# Mutating a minibinder against a DUF1818 family protein

The target is a DUF1818 family protein from unclassified Synechococcaceae.

Target sequence: MSPESQAQSAALKQGSGWRVGYRPARIFPALVGSDRWGAELTDSEWQAFVQGLNSLEQGMREAETHLMQGESITLEHTTDELTLTATGDPSCYQLFLQLHTGRRVEGGWDPESVLPLMQAVKALIRAG

Starting binder: MSILVYKIEVEISEEIAGLLEDTFEDEDLGVTLVEVSPNTYIFYSTDIEDFKIAREILKAYRR

A model of the two together, with the target as the first chain:
């Protein structure tokens, strides 16, 4: 990878079935998606996405001891700009994004991609 | 302005669903049961503390 390509991709993280990046001072500073789809987000949409991930993660933690074995729960975080939905159990859930803005992008992540995605988002927030 | 909704599908009889609804009303819990097919209900709430209490009540009925 060239130095210039590495510098641009330093703000981009990715793994199997997921990718996320953030570069400030742009109309669309954020990219979220999977191997097959991607959505460029405004800063406001990015903040809602980060809040949504935190809300879903906390909600799953709060619900964990109140589920019976084998139960699947759905948590739906909704703002004016997006809905972010987690479905499964607290240890293994899929994630689905729906943008409510004019671009109206929809896309999902398989359960095995969700935890690495969340960790990458946290890393981007700490570096910024 | 964000809203978090908790939804879970449960297999319970109409009789138990009725008992749960009565109990949730008596305890003033913000939890709703919606029948989606015979003996299958969606248990949902926007209040995590009410959700927790209602889930423990459900567990007591089902042992």
């Amino acid at each position: 990878m060239s130095p210039e390509s590495q510098a641009q991709s330093a703000a981009l993280k990715q793994g199997s079935g997921w990718r996320v990046g953030y570069r400030p001072a742009r109309i669309f500073p954020a990219l979220v998606g999977s191997d097959r789809w991607g959505a460029e987000l405004t800063d406001s949409e990015w903040q809602a996405f980060v809040q949504g991930l935190n809300s879903l993660e906390q909600g799953m933690r709060e619900a964990e001891t109140h589920l019976m074995q084998g139960e699947s729960i759905t948590l739906e975080h909704t703002t004016d700009e997006l809905t972010l939905t987690a479905t499964g159990d607290p240890s293994c859930y899929q994630l689905f994004l729906q943008l409510h803005t004019g671009r109206r992008v929809e896309g999902g992540w398989d359960p095995e991609s969700v935890l690495p995605l969340m960790q990458a988002v946290k890393a981007l927030i700490r570096a910024g | 302005m964000s809203i978090l909704v908790y939804k879970i599908e449960v297999e319970i009889s109409e009789e138990i669903a009725g008992l749960l609804e009565d109990t949730f009303e008596d305890e003033d819990l913000g939890v709703t049961l919606v029948e989606v097919s015979p003996n299958t209900y969606i248990f949902y709430s926007t209040d995590i503390e009410d959700f927790k209490i209602a889930r423990e009540i459900l567990k007591a009925y089902r042992r």

All structures and binding changes here are computational predictions, not measurements.

## Trial 1: I3→Y, R55→Y, R62→D

On the binder's first strand, I3 pairs its backbone with target T78. On its second helix, R55 hydrogen-bonds to the target's H66 backbone and forms a salt bridge with E71, while R62 rests against target M68.

For this variant, predicted affinity declines sharply, so the starting design remains the baseline. Y55 reaches target L67 and hydrogen-bonds to E71, but D62 loses contact. Losing the salt bridge and the M68 packing probably outweighs the gains.

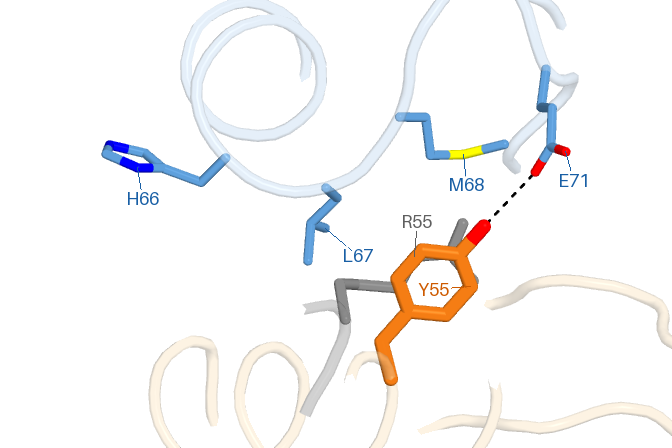
R55→Y beside target H66, L67, M68 and E71, with the old side chain gray, the new one orange and target residues blue. These views use one predicted model apiece and draw its polar contacts as dashes; the discussion ignores those that don't recur across predictions.

## Trial 2: K7→F, V10→K, R55→K

Binder K7 forms a salt bridge with target E76, V10 grazes target E71, and R55 links target H66 and E71.

Predicted affinity decreases steeply from the baseline. Both new lysines pair with target E71, but the E76 salt bridge and the H66 backbone bond disappear. Positive charge alone may not replace arginine.

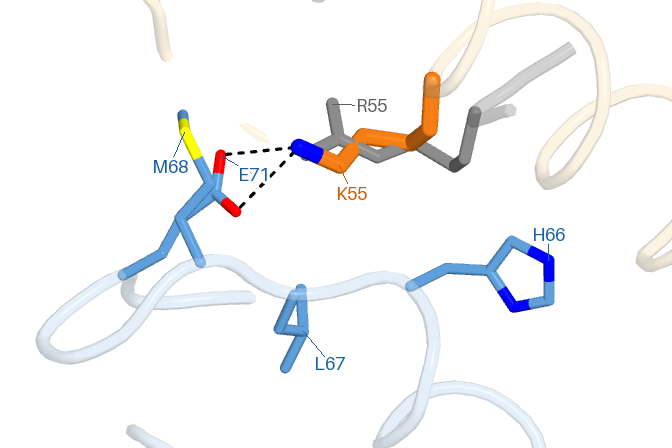
R55→K beside target H66, L67, M68 and E71.

## Trial 3: V5→T, V10→L, K59→M

Binder V5 pairs its backbone with target E76, and V10 brushes target E71. Helix residue K59 lies against target H66 and M68 and hydrogen-bonds to the T65 backbone.

These mutations bring a predicted gain in binding, and all three enter the baseline. T5 and L10 behave like their predecessors, while M59 keeps the packing without the hydrogen bond. Methionine may suit the nonpolar target M68, but the contacts do not clearly explain the gain.

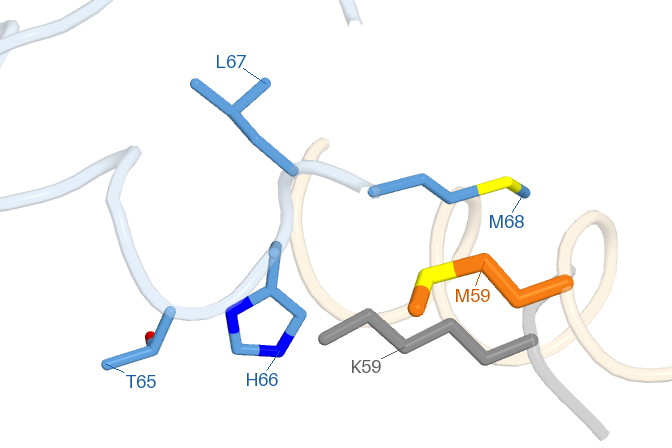
K59→M beside target T65, H66, L67 and M68.

## Trial 4: S2→A, R55→Y, E56→L

Binder S2 skims the target strand around T78, while R55 and E56 both hydrogen-bond to target H66.

The prediction places this variant below the baseline. Y55 hydrogen-bonds to target M68 and E71, but L56 makes no lasting contact. Losing both bonds to H66 is a plausible cost.

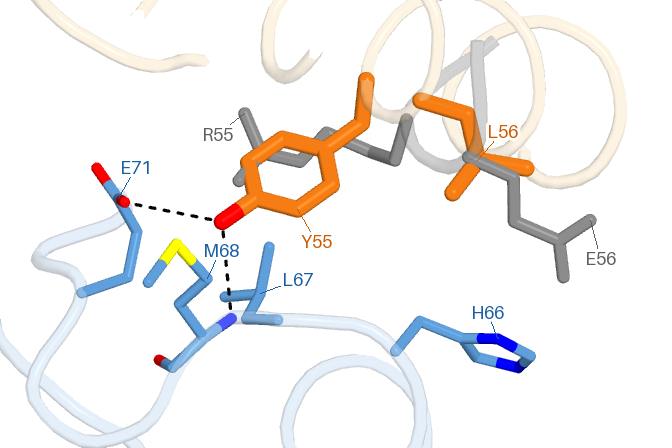
R55→Y and E56→L beside target H66, L67, M68 and E71.

## Trial 5: I8→F, E56→D, M59→S

Binder I8 sits against target E71 and I73, E56 against target H66, and M59 against H66 and M68.

For this variant, modelled affinity falls sharply. F8 loses target I73, D56 hardly reaches H66, and S59 has no stable partner. The shorter helix side chains probably leave the target loop poorly covered.

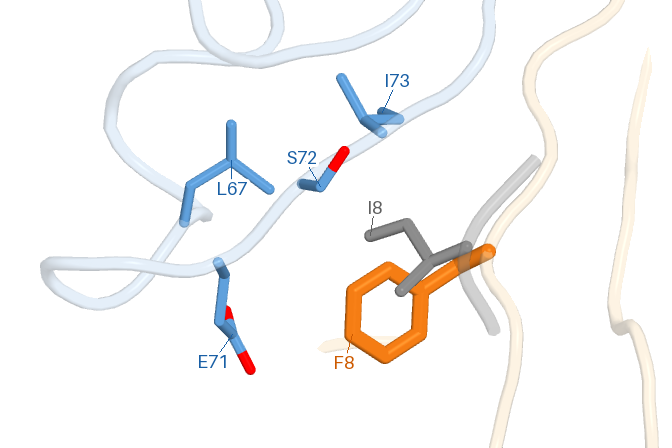
I8→F beside target L67, E71, S72 and I73.

## Trial 6: M1→S, I48→V, R62→M

The binder's terminal M1 only brushes the target near T79. On the helix, I48 touches target E62, and R62 now has no steady partner.

Predicted affinity increases over the baseline, and all three mutations carry forward. M62 settles against target M68, V48 keeps its contact, and binder I8, F51 and K52 gain packing with target L67, A63 and E62, respectively. A closer nonpolar fit seems likely, though no single mutation can take the credit.

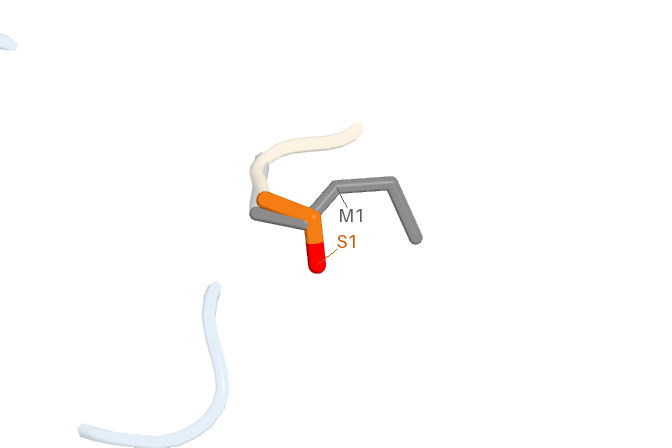
M1→S, with no target residue close enough to draw.

## Trial 7: L4→P, F51→L, M62→V

Binder L4 touches target H77, F51 touches target A63 and I73, and M62 touches target M68.

What follows is a severe predicted impairment, with no reliable bound arrangement. Proline may distort the strand, and the smaller helix residues may leave gaps.

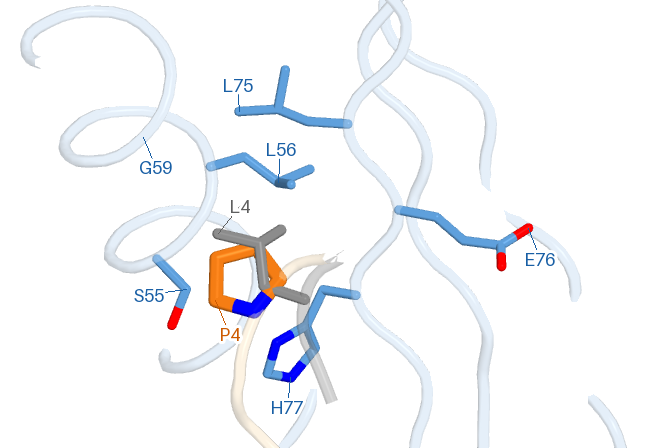
L4→P near target S55, L56, L75 and H77.

## Trial 8: Y6→L, I8→V, R55→Q

Binder Y6 covers target G59 and L75, I8 contacts target L67, E71 and I73, and R55 pairs with E71.

This variant ranks below the baseline in predicted binding. L6 loses G59 and V8 loses L67, while Q55 keeps the H66 backbone bond but offers E71 only a neutral hydrogen bond. Reduced bulk and lost charge could both contribute.

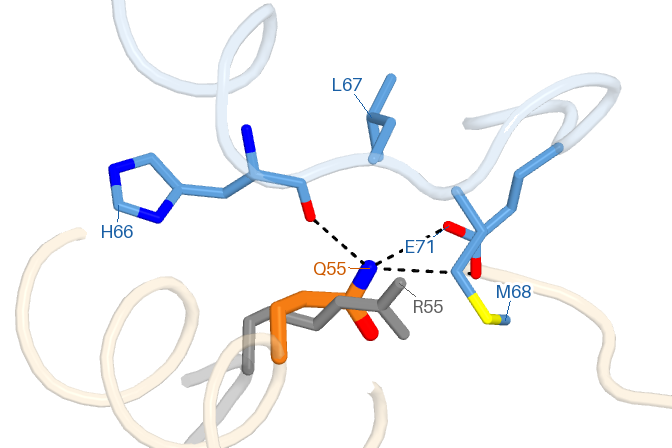
R55→Q beside target H66, L67, M68 and E71.

## Trial 9: S1→D, K7→P, E56→R

Binder S1 grazes target T78 and T79, K7 pairs its backbone with target T74, and E56 hydrogen-bonds to target H66.

For this variant, computed affinity drops steeply. The binder shifts, P7 loses the backbone bond, and R56 leaves H66. Proline has no backbone NH to donate, which probably disrupts the strand pairing.

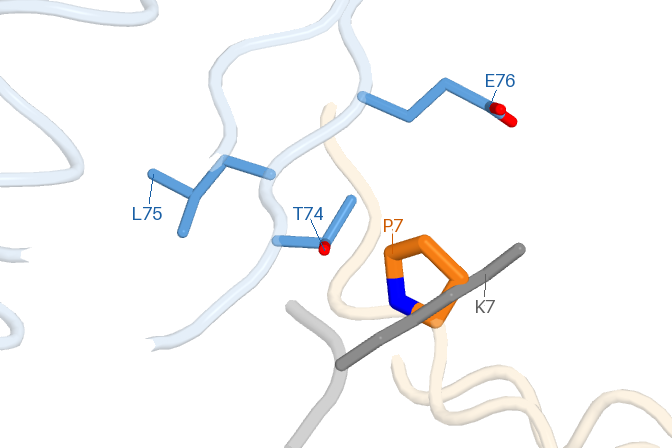
K7→P beside target T74, L75 and E76.

## Trial 10: Y6→H, K7→H, R55→Y

Binder Y6 spans target G59 and L75, K7 pairs with target T74, and R55 holds target H66 and E71.

Relative to the baseline, predicted affinity decreases greatly. H7 preserves the backbone pairing, but H6 misses G59 and Y55 cannot form the salt bridge. Those two losses are the likelier causes.

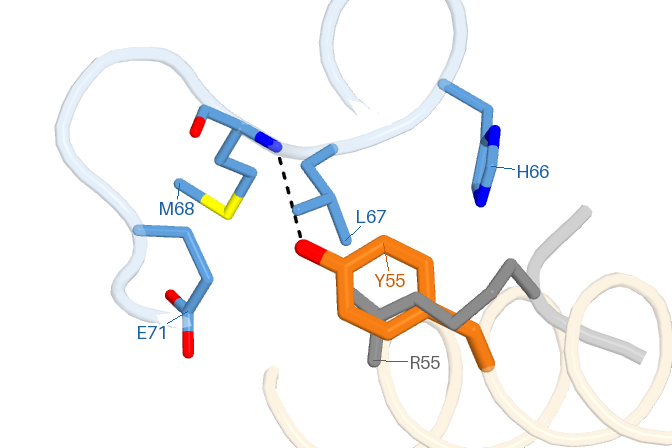
R55→Y beside target H66, L67, M68 and E71.

## Trial 11: L4→F, K7→G, M59→E

Binder L4 and K7 meet the target strand at H77 and T74, while M59 covers target H66 and M68.

The mutations badly impair predicted binding, and the binder cannot be placed with confidence. Glycine may loosen the strand, phenylalanine may crowd it, and glutamate is probably a poor neighbor for M68.

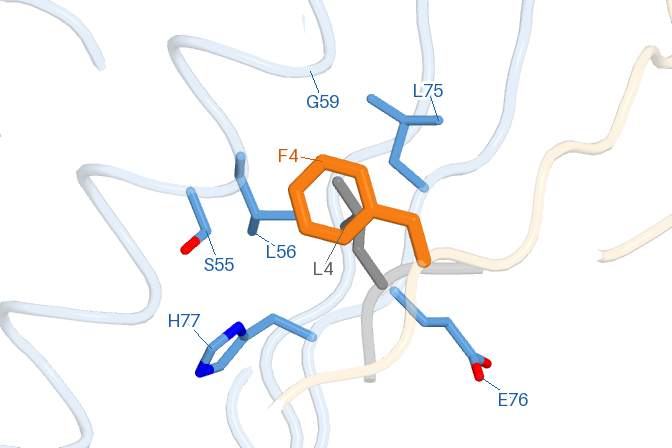
L4→F near target S55, L56, L75 and H77.

## Trial 12: S2→T, L4→R, V48→Y

In the baseline, binder S2 hydrogen-bonds to target Q51, L4 touches target H77, and V48 touches target E62.

The prediction puts this variant far below the baseline. Yet R4 gains hydrogen bonds to target S55 and a salt bridge with E62, and Y48 hydrogen-bonds to target E62 and H66. These polar contacts may not repay the lost Q51 bond and the reduced packing of binder Y6 and I8.

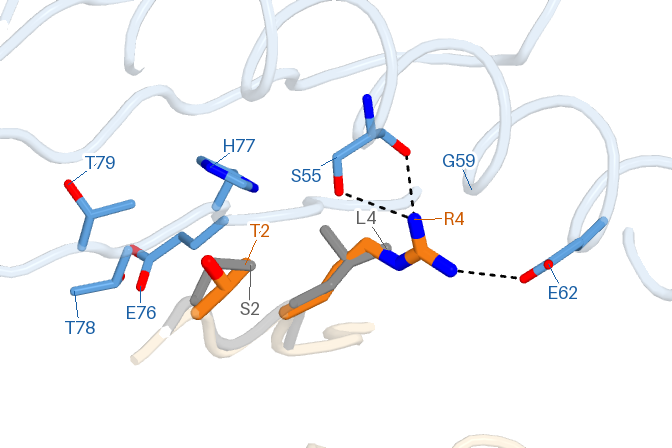
L4→R and S2→T near target S55, G59, E62 and H77.

## Trial 13: K7→H, L10→I, K52→P

Binder K7 pairs with target T74, and L10 grazes target E71. K52 touches target H66 and forms a salt bridge with E62.

For this variant, expected affinity declines sharply. H7 keeps the pairing, I10 loses contact, and P52 retains only H66. Proline removes the salt bridge and probably strains the helix.

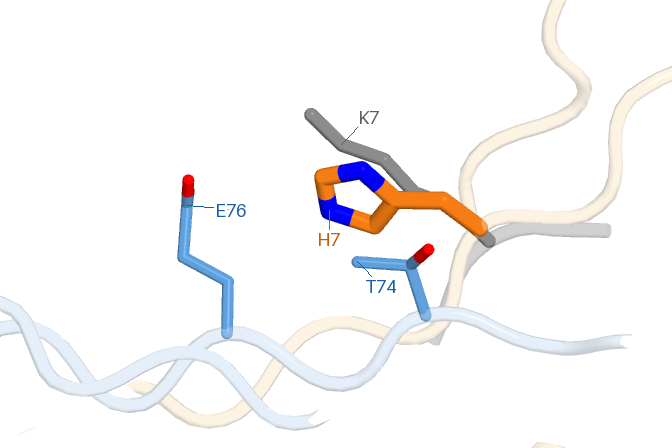
K7→H beside target T74 and E76.

## Trial 14: L4→H, Y6→Q, M59→S

Binder L4 and Y6 together cover target H77, G59 and L75, while M59 lies on target H66 and M68.

Predicted affinity falls far from the baseline, and no dependable complex emerges. Making three packing residues more polar likely removes too much hydrophobic surface.

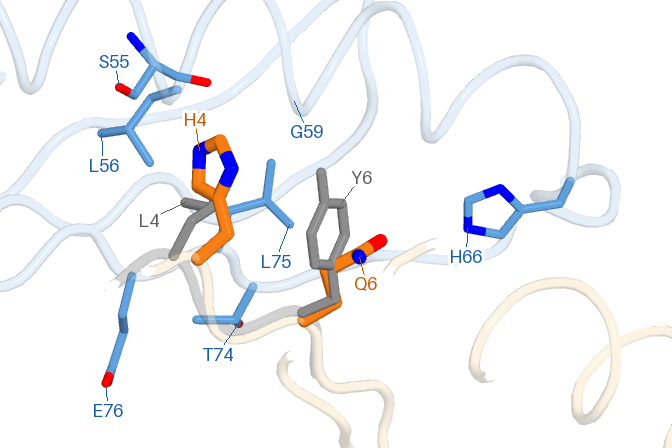
L4→H and Y6→Q near target S55, L56, G59 and L75.

## Trial 15: Y6→N, M59→H, M62→V

Binder Y6 rests on target G59 and L75, and both methionines touch target M68.

The result is a large predicted loss of binding. H59 keeps M68 and hydrogen-bonds to target E71, but N6 loses G59 and V62 loses M68. Both side chains appear too short.

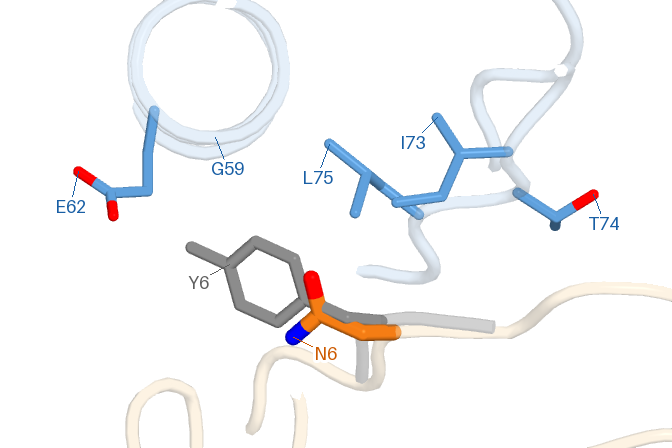
Y6→N near target G59, E62, I73 and L75.

## Trial 16: L4→M, K7→V, R55→S

Binder L4 touches target H77, K7 pairs with target T74, and R55 links target H66 and E71.

Computed binding lands far below the baseline. M4 adds target S55, L56 and L75, and V7 keeps the pairing, but the binder's new serine holds only H66. Losing the salt bridge, along with packing elsewhere, may outweigh the additions.

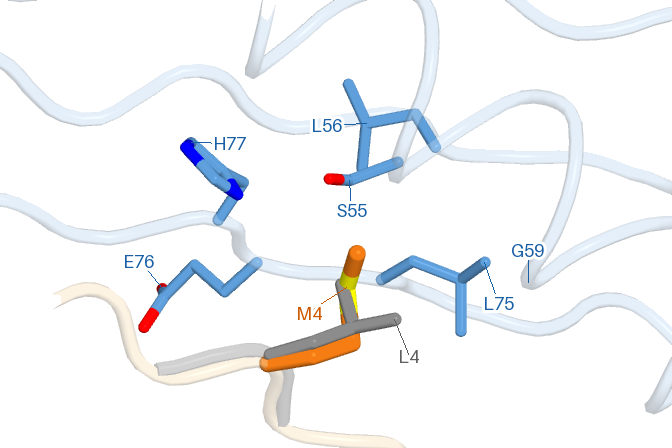
L4→M near target S55, L56, L75 and H77.

## Trial 17: S2→N, L4→F, F51→K

Binder S2 bonds to target Q51, L4 meets target H77, and F51 sits against target A63 and I73.

For this variant, predicted affinity plunges, leaving the binder's position uncertain. Lysine would put a charge against a nonpolar patch, and phenylalanine may fit poorly at position 4.

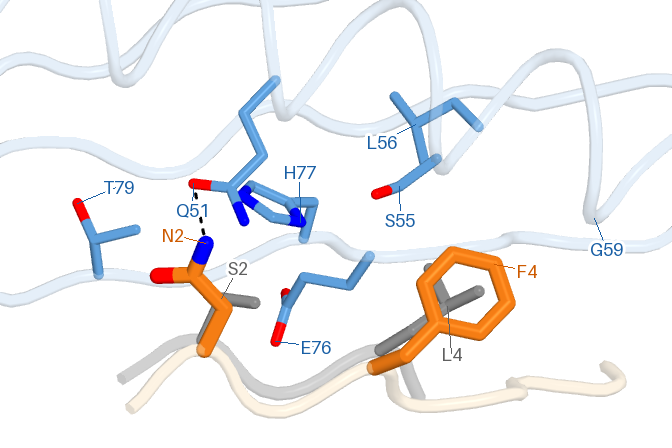
L4→F and S2→N near target Q51, S55, H77 and T79.

## Trial 18: S2→D, R55→M, E56→M

Binder S2 hydrogen-bonds to target Q51, and R55 and E56 to target H66.

Against the baseline, modelled affinity decreases steeply. D2 touches target H77 and both methionines touch H66, but all three hydrogen bonds and the E71 salt bridge vanish. Packing alone seems insufficient here.

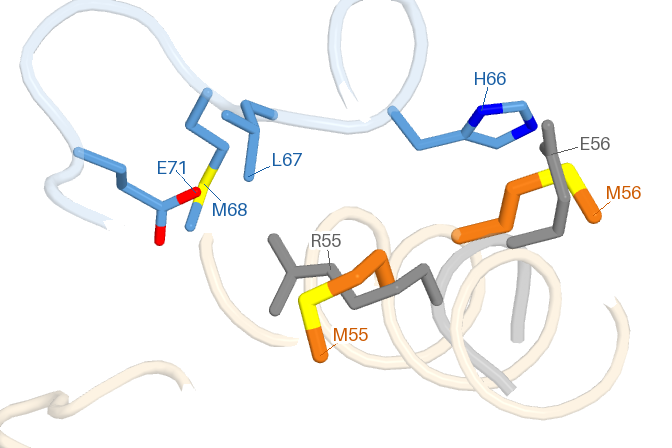
R55→M and E56→M beside target H66, L67, M68 and E71.

## Trial 19: L4→Y, K52→Q, M59→F

Binder L4 contacts target H77, K52 pairs with target E62, and M59 covers target H66 and M68.

What follows is a major predicted impairment, with no trustworthy placement of the binder. Glutamine cannot form the salt bridge, and the two rigid rings may be hard to accommodate.

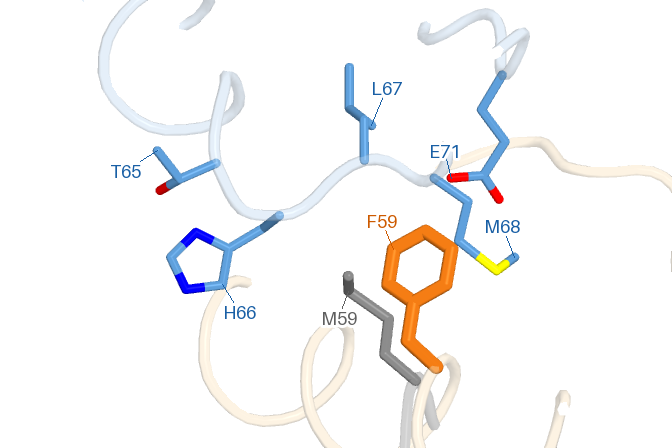
M59→F, laid onto the earlier design's pose, beside target T65, H66, M68 and E71.

## The resulting design

The best predicted binder comes from trial 6 and carries M1→S, V5→T, V10→L, I48→V, K59→M and R62→M. It ranks above the start, with a confidently modelled interface.

Final binder: SSILTYKIELEISEEIAGLLEDTFEDEDLGVTLVEVSPNTYIFYSTDVEDFKIAREILMAYMR

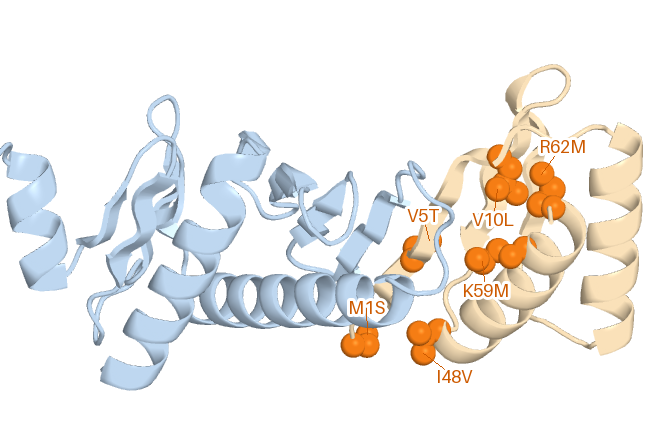
The final complex, with the target pale blue, the binder pale orange and side chains that differ from the start as orange spheres.

## What this target wants

Mutations come in threes here, so preferences at single positions are inferences.

The predictions favor a binder strand whose positions 3, 5 and 7 pair through the backbone with target T78, E76 and T74. The alternating side chains supply packing: leucine at 4, tyrosine at 6 to reach target G59, and isoleucine at 8.

On the binder's helix, they favor a small nonpolar residue at 48 and phenylalanine at 51. K52 and R55 supply positive charges for target E62 and E71, while R55 and E56 hydrogen-bond to target H66. Flexible methionines at 59 and 62 suit target M68.

They disfavor proline in the strand or helix, rings at position 4, shorter side chains at 6, 59 or 62, and replacing R55. Extra contacts tend not to help when they come at the expense of this network.